# Recognition of a CRM domain by a nanobody

The target was a CRM domain-containing protein from an Oscillospiraceae bacterium, a member of a family known for binding RNA. Its site combined helical, strand and loop residues, with hydrophobic side chains lying among charged ones.

Target sequence: MTSKERAALRGQANTIEPLFQVGKGGLSDTLISQVVDALNKRELIKLKVLLESSPITPREAADEIAKQTDSEVIQVVGGSMIFYKYNPELHQAEKTKSKKNSTKTKGKPKKK

The binder was a 117-residue nanobody, numbered here sequentially along the chain rather than by an antibody scheme.

Starting sequence: QVQLQESGGGLVQAGGSLRLSCAASGSGNSFFRMGWYRQAPGKQRELVAVIRVIYTNYADSVKGRFTISRDNAKNTVYLQMDSLRPEDTAVYYCNAASYSRDDKEYWGQGTQVTVSS

All structures were modelled, and every outcome is a prediction from a computed interface score, not a measurement. Each mutant was made from the incumbent, the best design up to that point, and compared with it.

## Tyr99 to Ile

In the binder's CDR3, Tyr99 lay against target Ile16 and Arg42 and hydrogen-bonded to Arg42 and the Leu44 backbone. Predicted affinity fell with isoleucine, and the incumbent stayed. The mutant could not be placed reliably, so any need for an aromatic ring was only a conjecture.

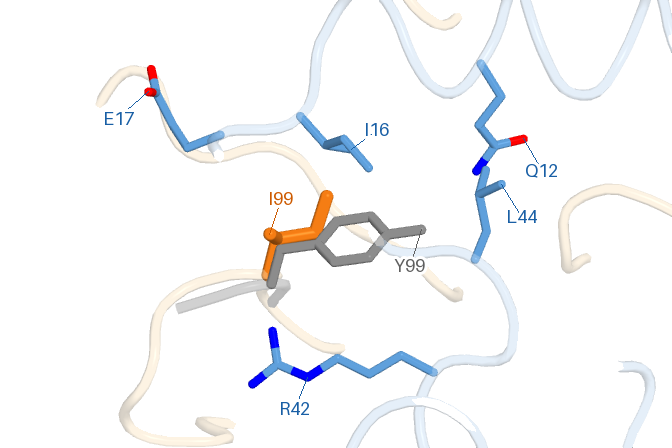
Tyr99 to Ile, overlaid on the earlier pose near target Ile16, Arg42 and Leu44, with the old side chain gray, the new one orange and target residues blue. Here and below, any dashes link polar atoms that lie close in one sampled model; some don't hold up in repeat predictions, and the text doesn't count them.

## Ile54 to Leu

Ile54 in CDR2 touched the target's helical Glu5, Ala8 and Leu9. Leucine was predicted to be advantageous and was carried forward. It traded Ala8 for target Tyr84, while binder Arg52 settled against target Glu94. Branching farther from the backbone probably helped it bridge helix and strand.

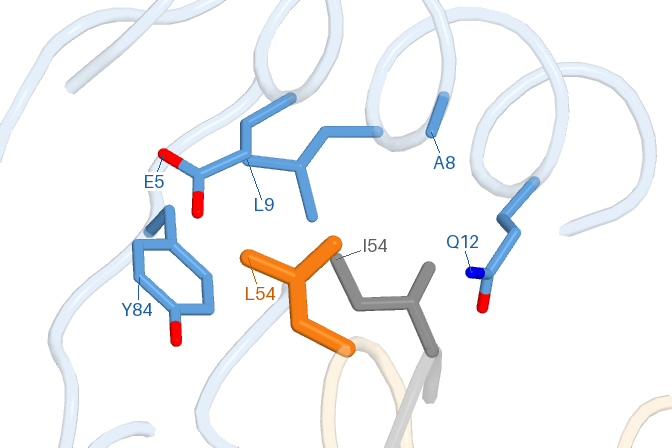
Ile54 to Leu beside target Glu5, Ala8, Leu9 and Tyr84.

## Asn29 to Ser and Tyr55 to His

Asn29 in CDR1 had no lasting partner, while Tyr55 in CDR2 rested against target Tyr86 and His91. The double mutant was superior by the score and became the incumbent. Ser29 remained free, and His55 kept both neighbours. Binder Val53 gained target Tyr84, and binder Ser30 lost its hydrogen bond to the target's Thr15 backbone. The smaller ring may have fitted more easily, but neither substitution was tested alone.

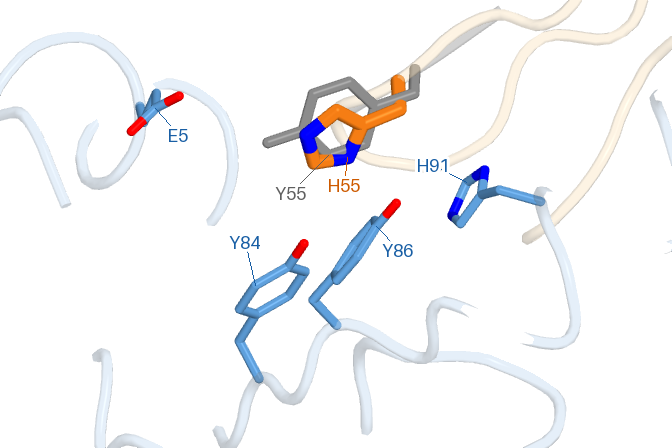
Tyr55 to His among target Tyr84, Tyr86 and His91.

## Leu54 to Ala

Leu54 spanned target Glu5, Leu9 and Tyr84. Alanine was predicted to be damaging and was discarded. It reached only Tyr84, the nanobody moved, and binder Val53 lost its packing with target Gln12. A methyl group seemed too small to cover this patch.

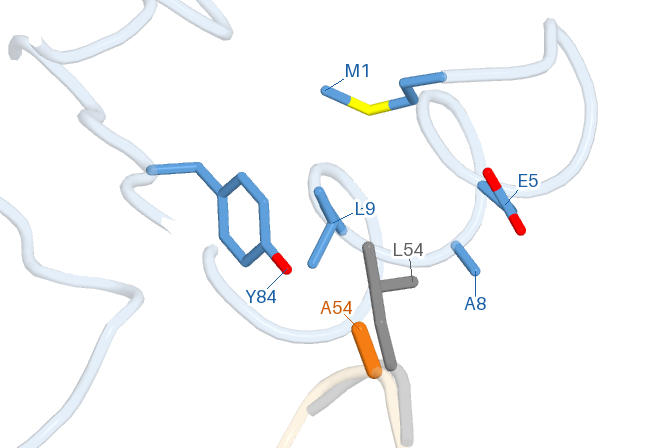
Leu54 to Ala near target Glu5, Leu9 and Tyr84.

## Arg52 to Thr and Leu54 to Ile

Arg52 in CDR2 formed a salt bridge with target Glu94, hydrogen-bonded to the Lys41 backbone and touched Leu90 and His91. Leu54 met target Glu5, Leu9 and Tyr84. Predicted affinity fell sharply, and the pair was dropped.

Ile54 kept those three neighbours, but Thr52 retained only His91. The binder shifted, and its Leu47 and Val50 left target Glu94. Losing arginine's reach and charge probably mattered, although isoleucine had already scored below leucine at 54.

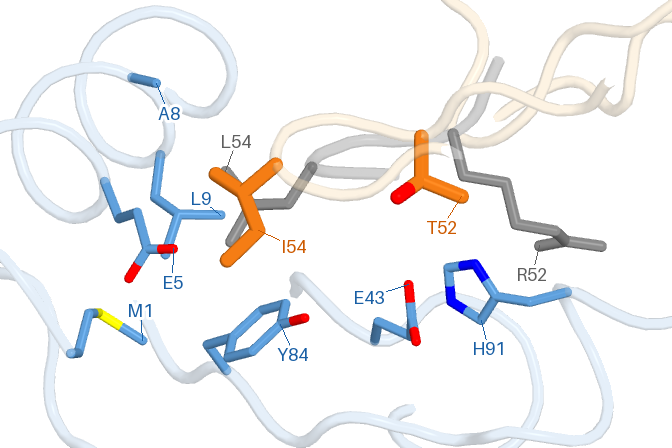
Arg52 to Thr and Leu54 to Ile with target Glu5, Leu9, Tyr84 and His91.

## Phe32 to Leu and Ser100 to Gly

Phe32 in CDR1 lay along target Lys41 and Arg42, and the backbone of Ser100 in CDR3 hydrogen-bonded to that arginine. This mutant was far inferior by the score and was not kept.

Gly100 preserved the bond, while Leu32 left Lys41 to sit among target Gln12, Arg42 and Leu44. In the altered pose, binder Arg52 also lost Lys41. A flat ring may suit these long basic side chains better, though glycine's flexibility could have contributed.

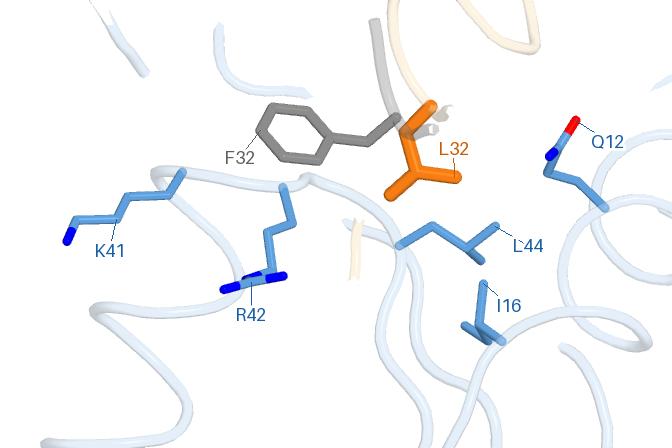
Phe32 to Leu among target Gln12, Lys41, Arg42 and Leu44.

## Arg52 to Ser

Arg52 linked target Lys41 to Leu90, His91 and Glu94. Serine was predicted to be severely damaging, so arginine stayed. Ser52 merely grazed target Glu43 and His91, the nanobody reoriented, and its Leu47 and Val50 again lost Glu94. This single substitution suggested that arginine anchored the surrounding contacts as well as its own.

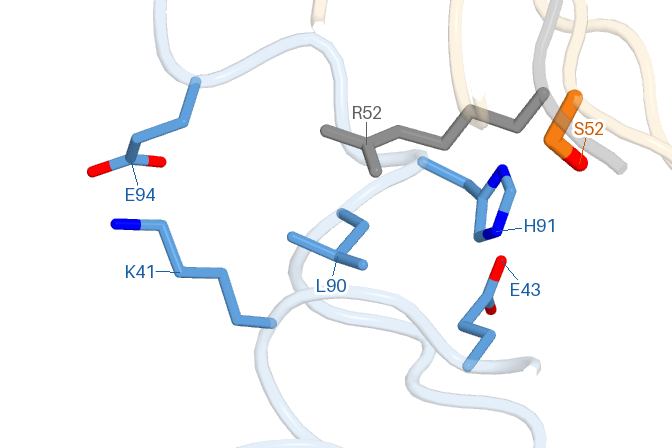
Arg52 to Ser near target Lys41, Glu43, His91 and Glu94.

## Ser100 to Asn

Ser100 held target Arg42 through a backbone hydrogen bond. The asparagine mutant proved inferior by the score and was set aside. Asn100 made no persistent contact, perhaps because its larger side chain disturbed the loop that presented the backbone.

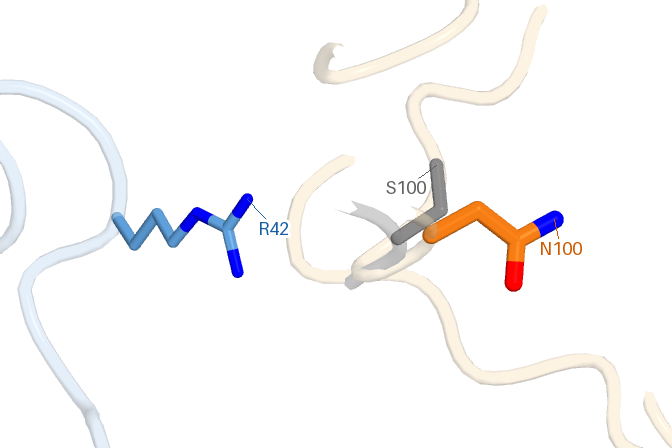
Ser100 to Asn beside target Arg42.

## Tyr99 to Phe

Tyr99 touched target Ile16 and Arg42, bonding to the latter through its backbone. Predicted affinity rose with phenylalanine, giving a new incumbent. The backbone bond survived, the ring lay against target Ile16 and Leu44, and binder Arg101 gained target Leu19. Without its hydroxyl, the ring probably suited these hydrophobic neighbours better.

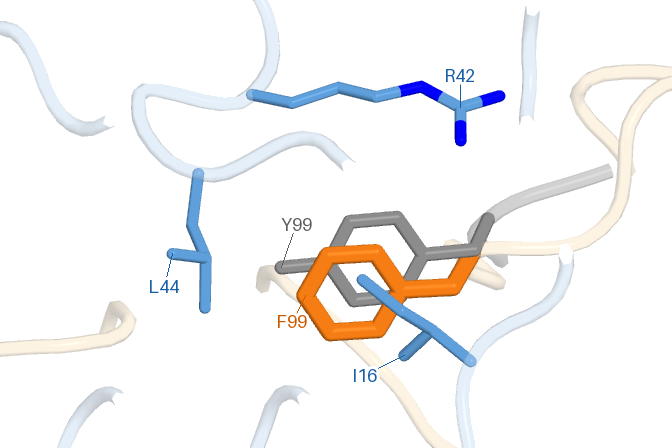
Tyr99 to Phe with target Ile16, Arg42 and Leu44.

## Ala59 to Asp

Ala59 in CDR2 did not regularly meet the target. Aspartate was predicted to be tolerated, with no gain, and alanine stayed. Asp59 only brushed the target's Ser98 and formed no salt bridge with the nearby lysines.

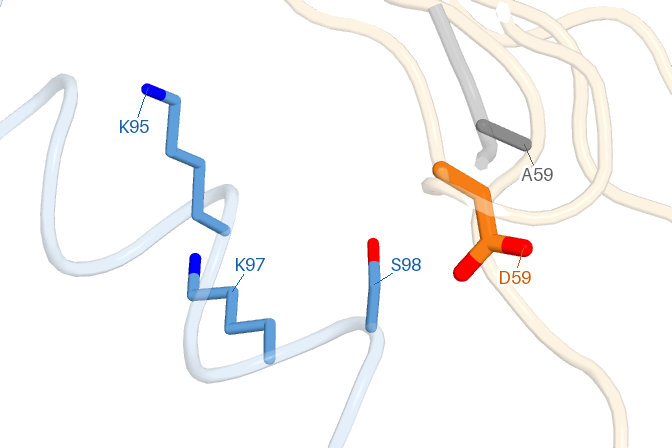
Ala59 to Asp near target Lys95, Lys97 and Ser98.

## Gly28 to Ser

Gly28 in CDR1 stood clear of the target. Serine left predicted affinity essentially unchanged and was not adopted. It found no partner either, as expected outside the interface.

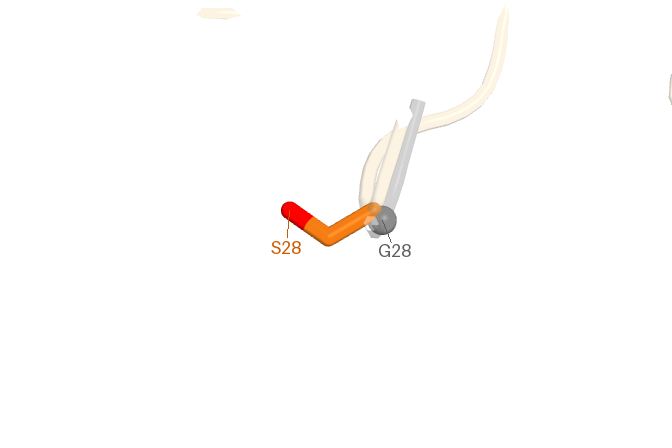
Gly28 to Ser, with the old binder overlaid on the new pose and no target residue close enough to draw.

## Asn57 to Val and Phe99 to Leu

Asn57 in CDR2 hydrogen-bonded to target His91 and Glu94 and touched Lys95, while Phe99 covered target Ile16 and Leu44. Together the substitutions were predicted to be highly damaging, and the incumbent stood.

Val57 still touched Glu94 and Lys95 but lacked a polar group for the hydrogen bonds. Leu99 met only target Arg42, and the binder was displaced. Either loss could have driven the result.

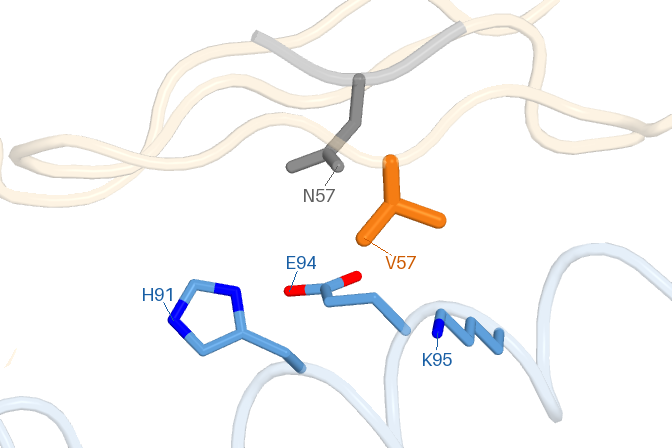
Asn57 to Val beside target His91, Glu94 and Lys95.

## Ser30 to Thr and Phe99 to Tyr

Ser30 in CDR1 skimmed target Thr15 and Ile16, and Phe99 lay against target Ile16 and Leu44. Predicted affinity fell, so neither substitution was retained. Thr30 leaned on Thr15, while Tyr99 replaced packing against Leu44 with a hydrogen bond to its backbone. The earlier preference for phenylalanine made tyrosine the likelier cause.

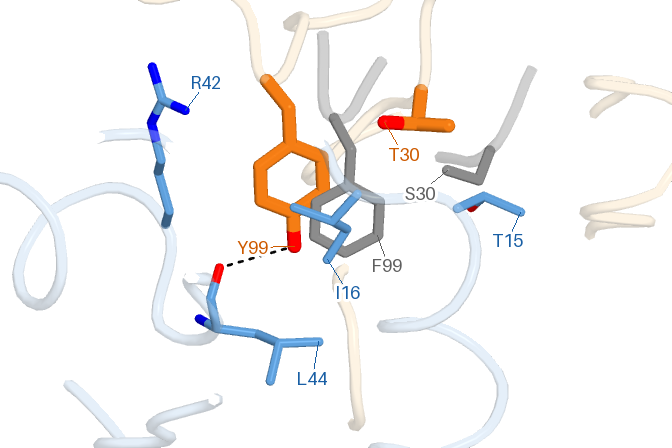
Ser30 to Thr and Phe99 to Tyr with target Thr15, Ile16, Arg42 and Leu44.

## Ser98 to Thr

The binder's Ser98, in CDR3, made glancing contact with target Arg42. Threonine was about equal by the score, and serine remained. The contact stayed marginal, so the added methyl apparently had little to engage.

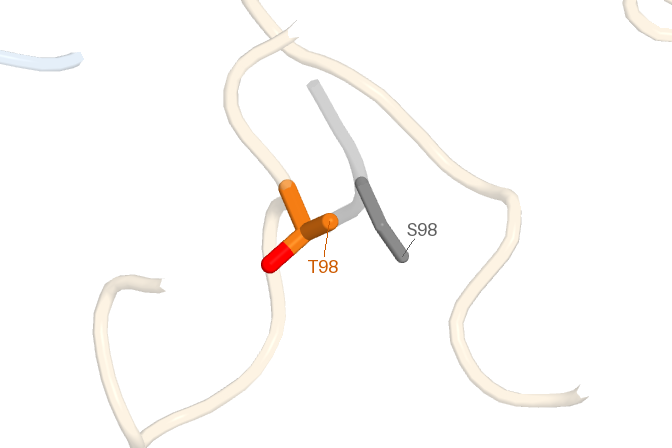
Binder Ser98 to Thr, with no target residue close enough to draw.

## Asp103 to Ser

Asp103 in CDR3 formed salt bridges with target Lys41 and Arg42. Serine was predicted to be tolerated but did not displace the incumbent. One hydrogen bond to Arg42 replaced both bridges. Such ion pairs may contribute little when water competes for the charges.

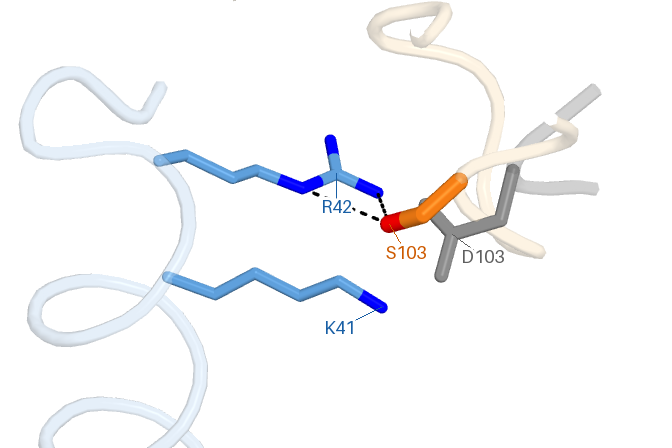
Asp103 to Ser beside target Lys41 and Arg42.

## Ser30 to Ile and Phe32 to Leu

Ser30 lightly met target Thr15 and Ile16, while Phe32 rested on target Lys41 and Arg42. Predicted affinity fell steeply, and the mutant was abandoned.

In a changed pose, Ile30 touched target Gln12, Leu32 kept only Arg42, and binder Arg52 again lost its bond to Lys41. The recurrence pointed toward Leu32, although that substitution was never isolated.

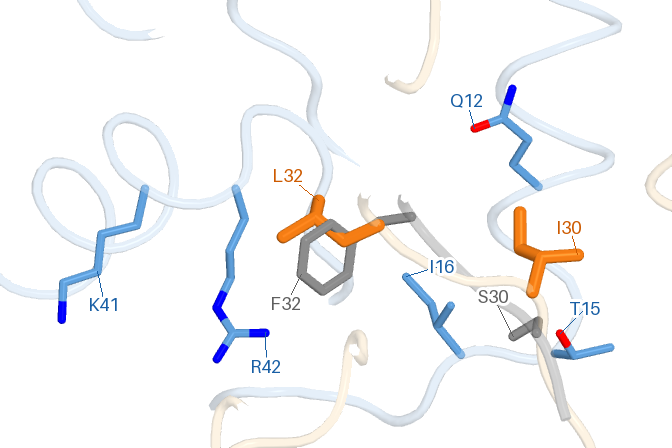
Ser30 to Ile and Phe32 to Leu near target Gln12, Thr15, Lys41 and Arg42.

## Arg52 to Gln

Arg52 bonded to the target's Lys41 backbone, touched Leu90 and His91, and paired with Glu94. Glutamine was inferior by the score, though less so than serine had been, and was not kept. It preserved the Lys41 bond and added one to target Glu43, but lost Leu90 and Glu94. A long polar side chain seemed to do only part of arginine's work.

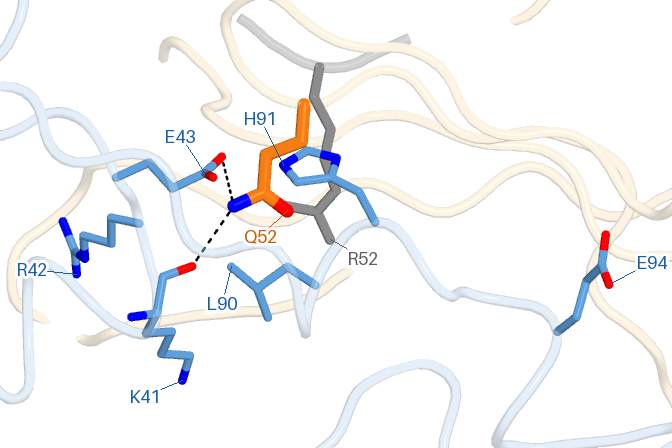
Arg52 to Gln among target Lys41, Glu43, His91 and Glu94.

## Ser30 to Gly

Ser30 had only faint contact with target Thr15 and Ile16. Glycine was predicted to be neutral, and the incumbent remained. Those contacts vanished, while binder Arg101 gained a salt bridge with target Glu17. The serine side chain appeared dispensable.

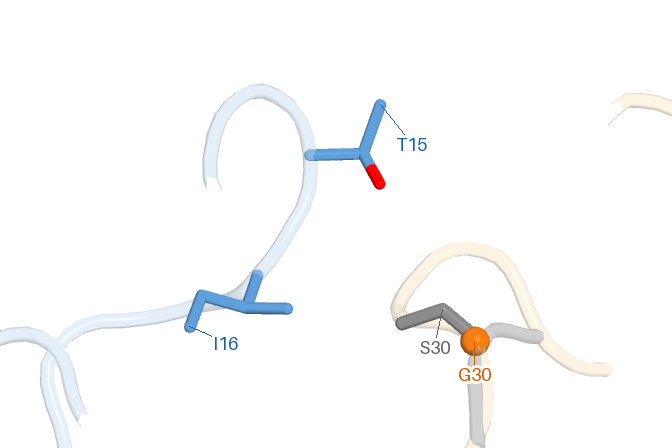
Ser30 to Gly near target Thr15 and Ile16.

## What the target favors

The best design was the Tyr99 to Phe mutant, which also carried Ser29, Leu54 and His55. It was far superior to the start by the score, and its interface was modelled with confidence.

Final sequence: QVQLQESGGGLVQAGGSLRLSCAASGSGSSFFRMGWYRQAPGKQRELVAVIRVLHTNYADSVKGRFTISRDNAKNTVYLQMDSLRPEDTAVYYCNAASFSRDDKEYWGQGTQVTVSS

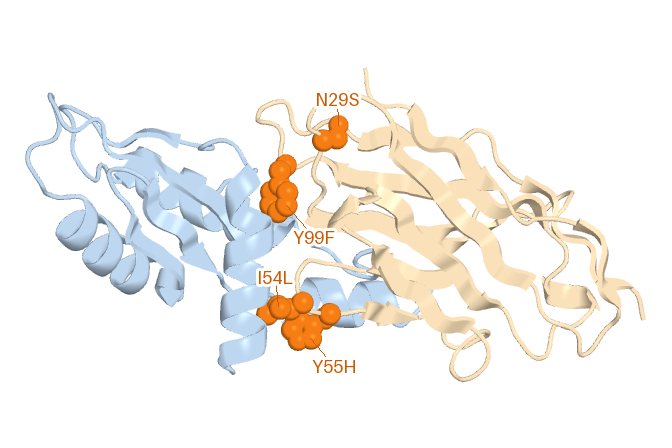
The final complex, with the target pale blue, the binder pale orange and side chains that differ from the start as orange spheres.

The predictions favored a long, positive arginine at binder position 52, bridging the target's Lys41 backbone and Glu94. Hydrophobic shape mattered at two positions: leucine at 54 against target Glu5, Leu9 and Tyr84, and phenylalanine at 99 against target Ile16 and Leu44. Serine at 100 was preferred to asparagine, keeping a backbone bond to target Arg42.

Evidence from paired substitutions was weaker, but supported an aromatic Phe32 over target Lys41 and Arg42, a hydrogen-bonding Asn57 by target His91 and Glu94, and His55 beside target Tyr86. Binder positions 28, 30, 59, 98 and 103 each accepted a substitution with little predicted effect. The predictions argued against shortening or neutralizing Arg52, shrinking Leu54, and giving position 99 an aliphatic side chain or a hydroxyl.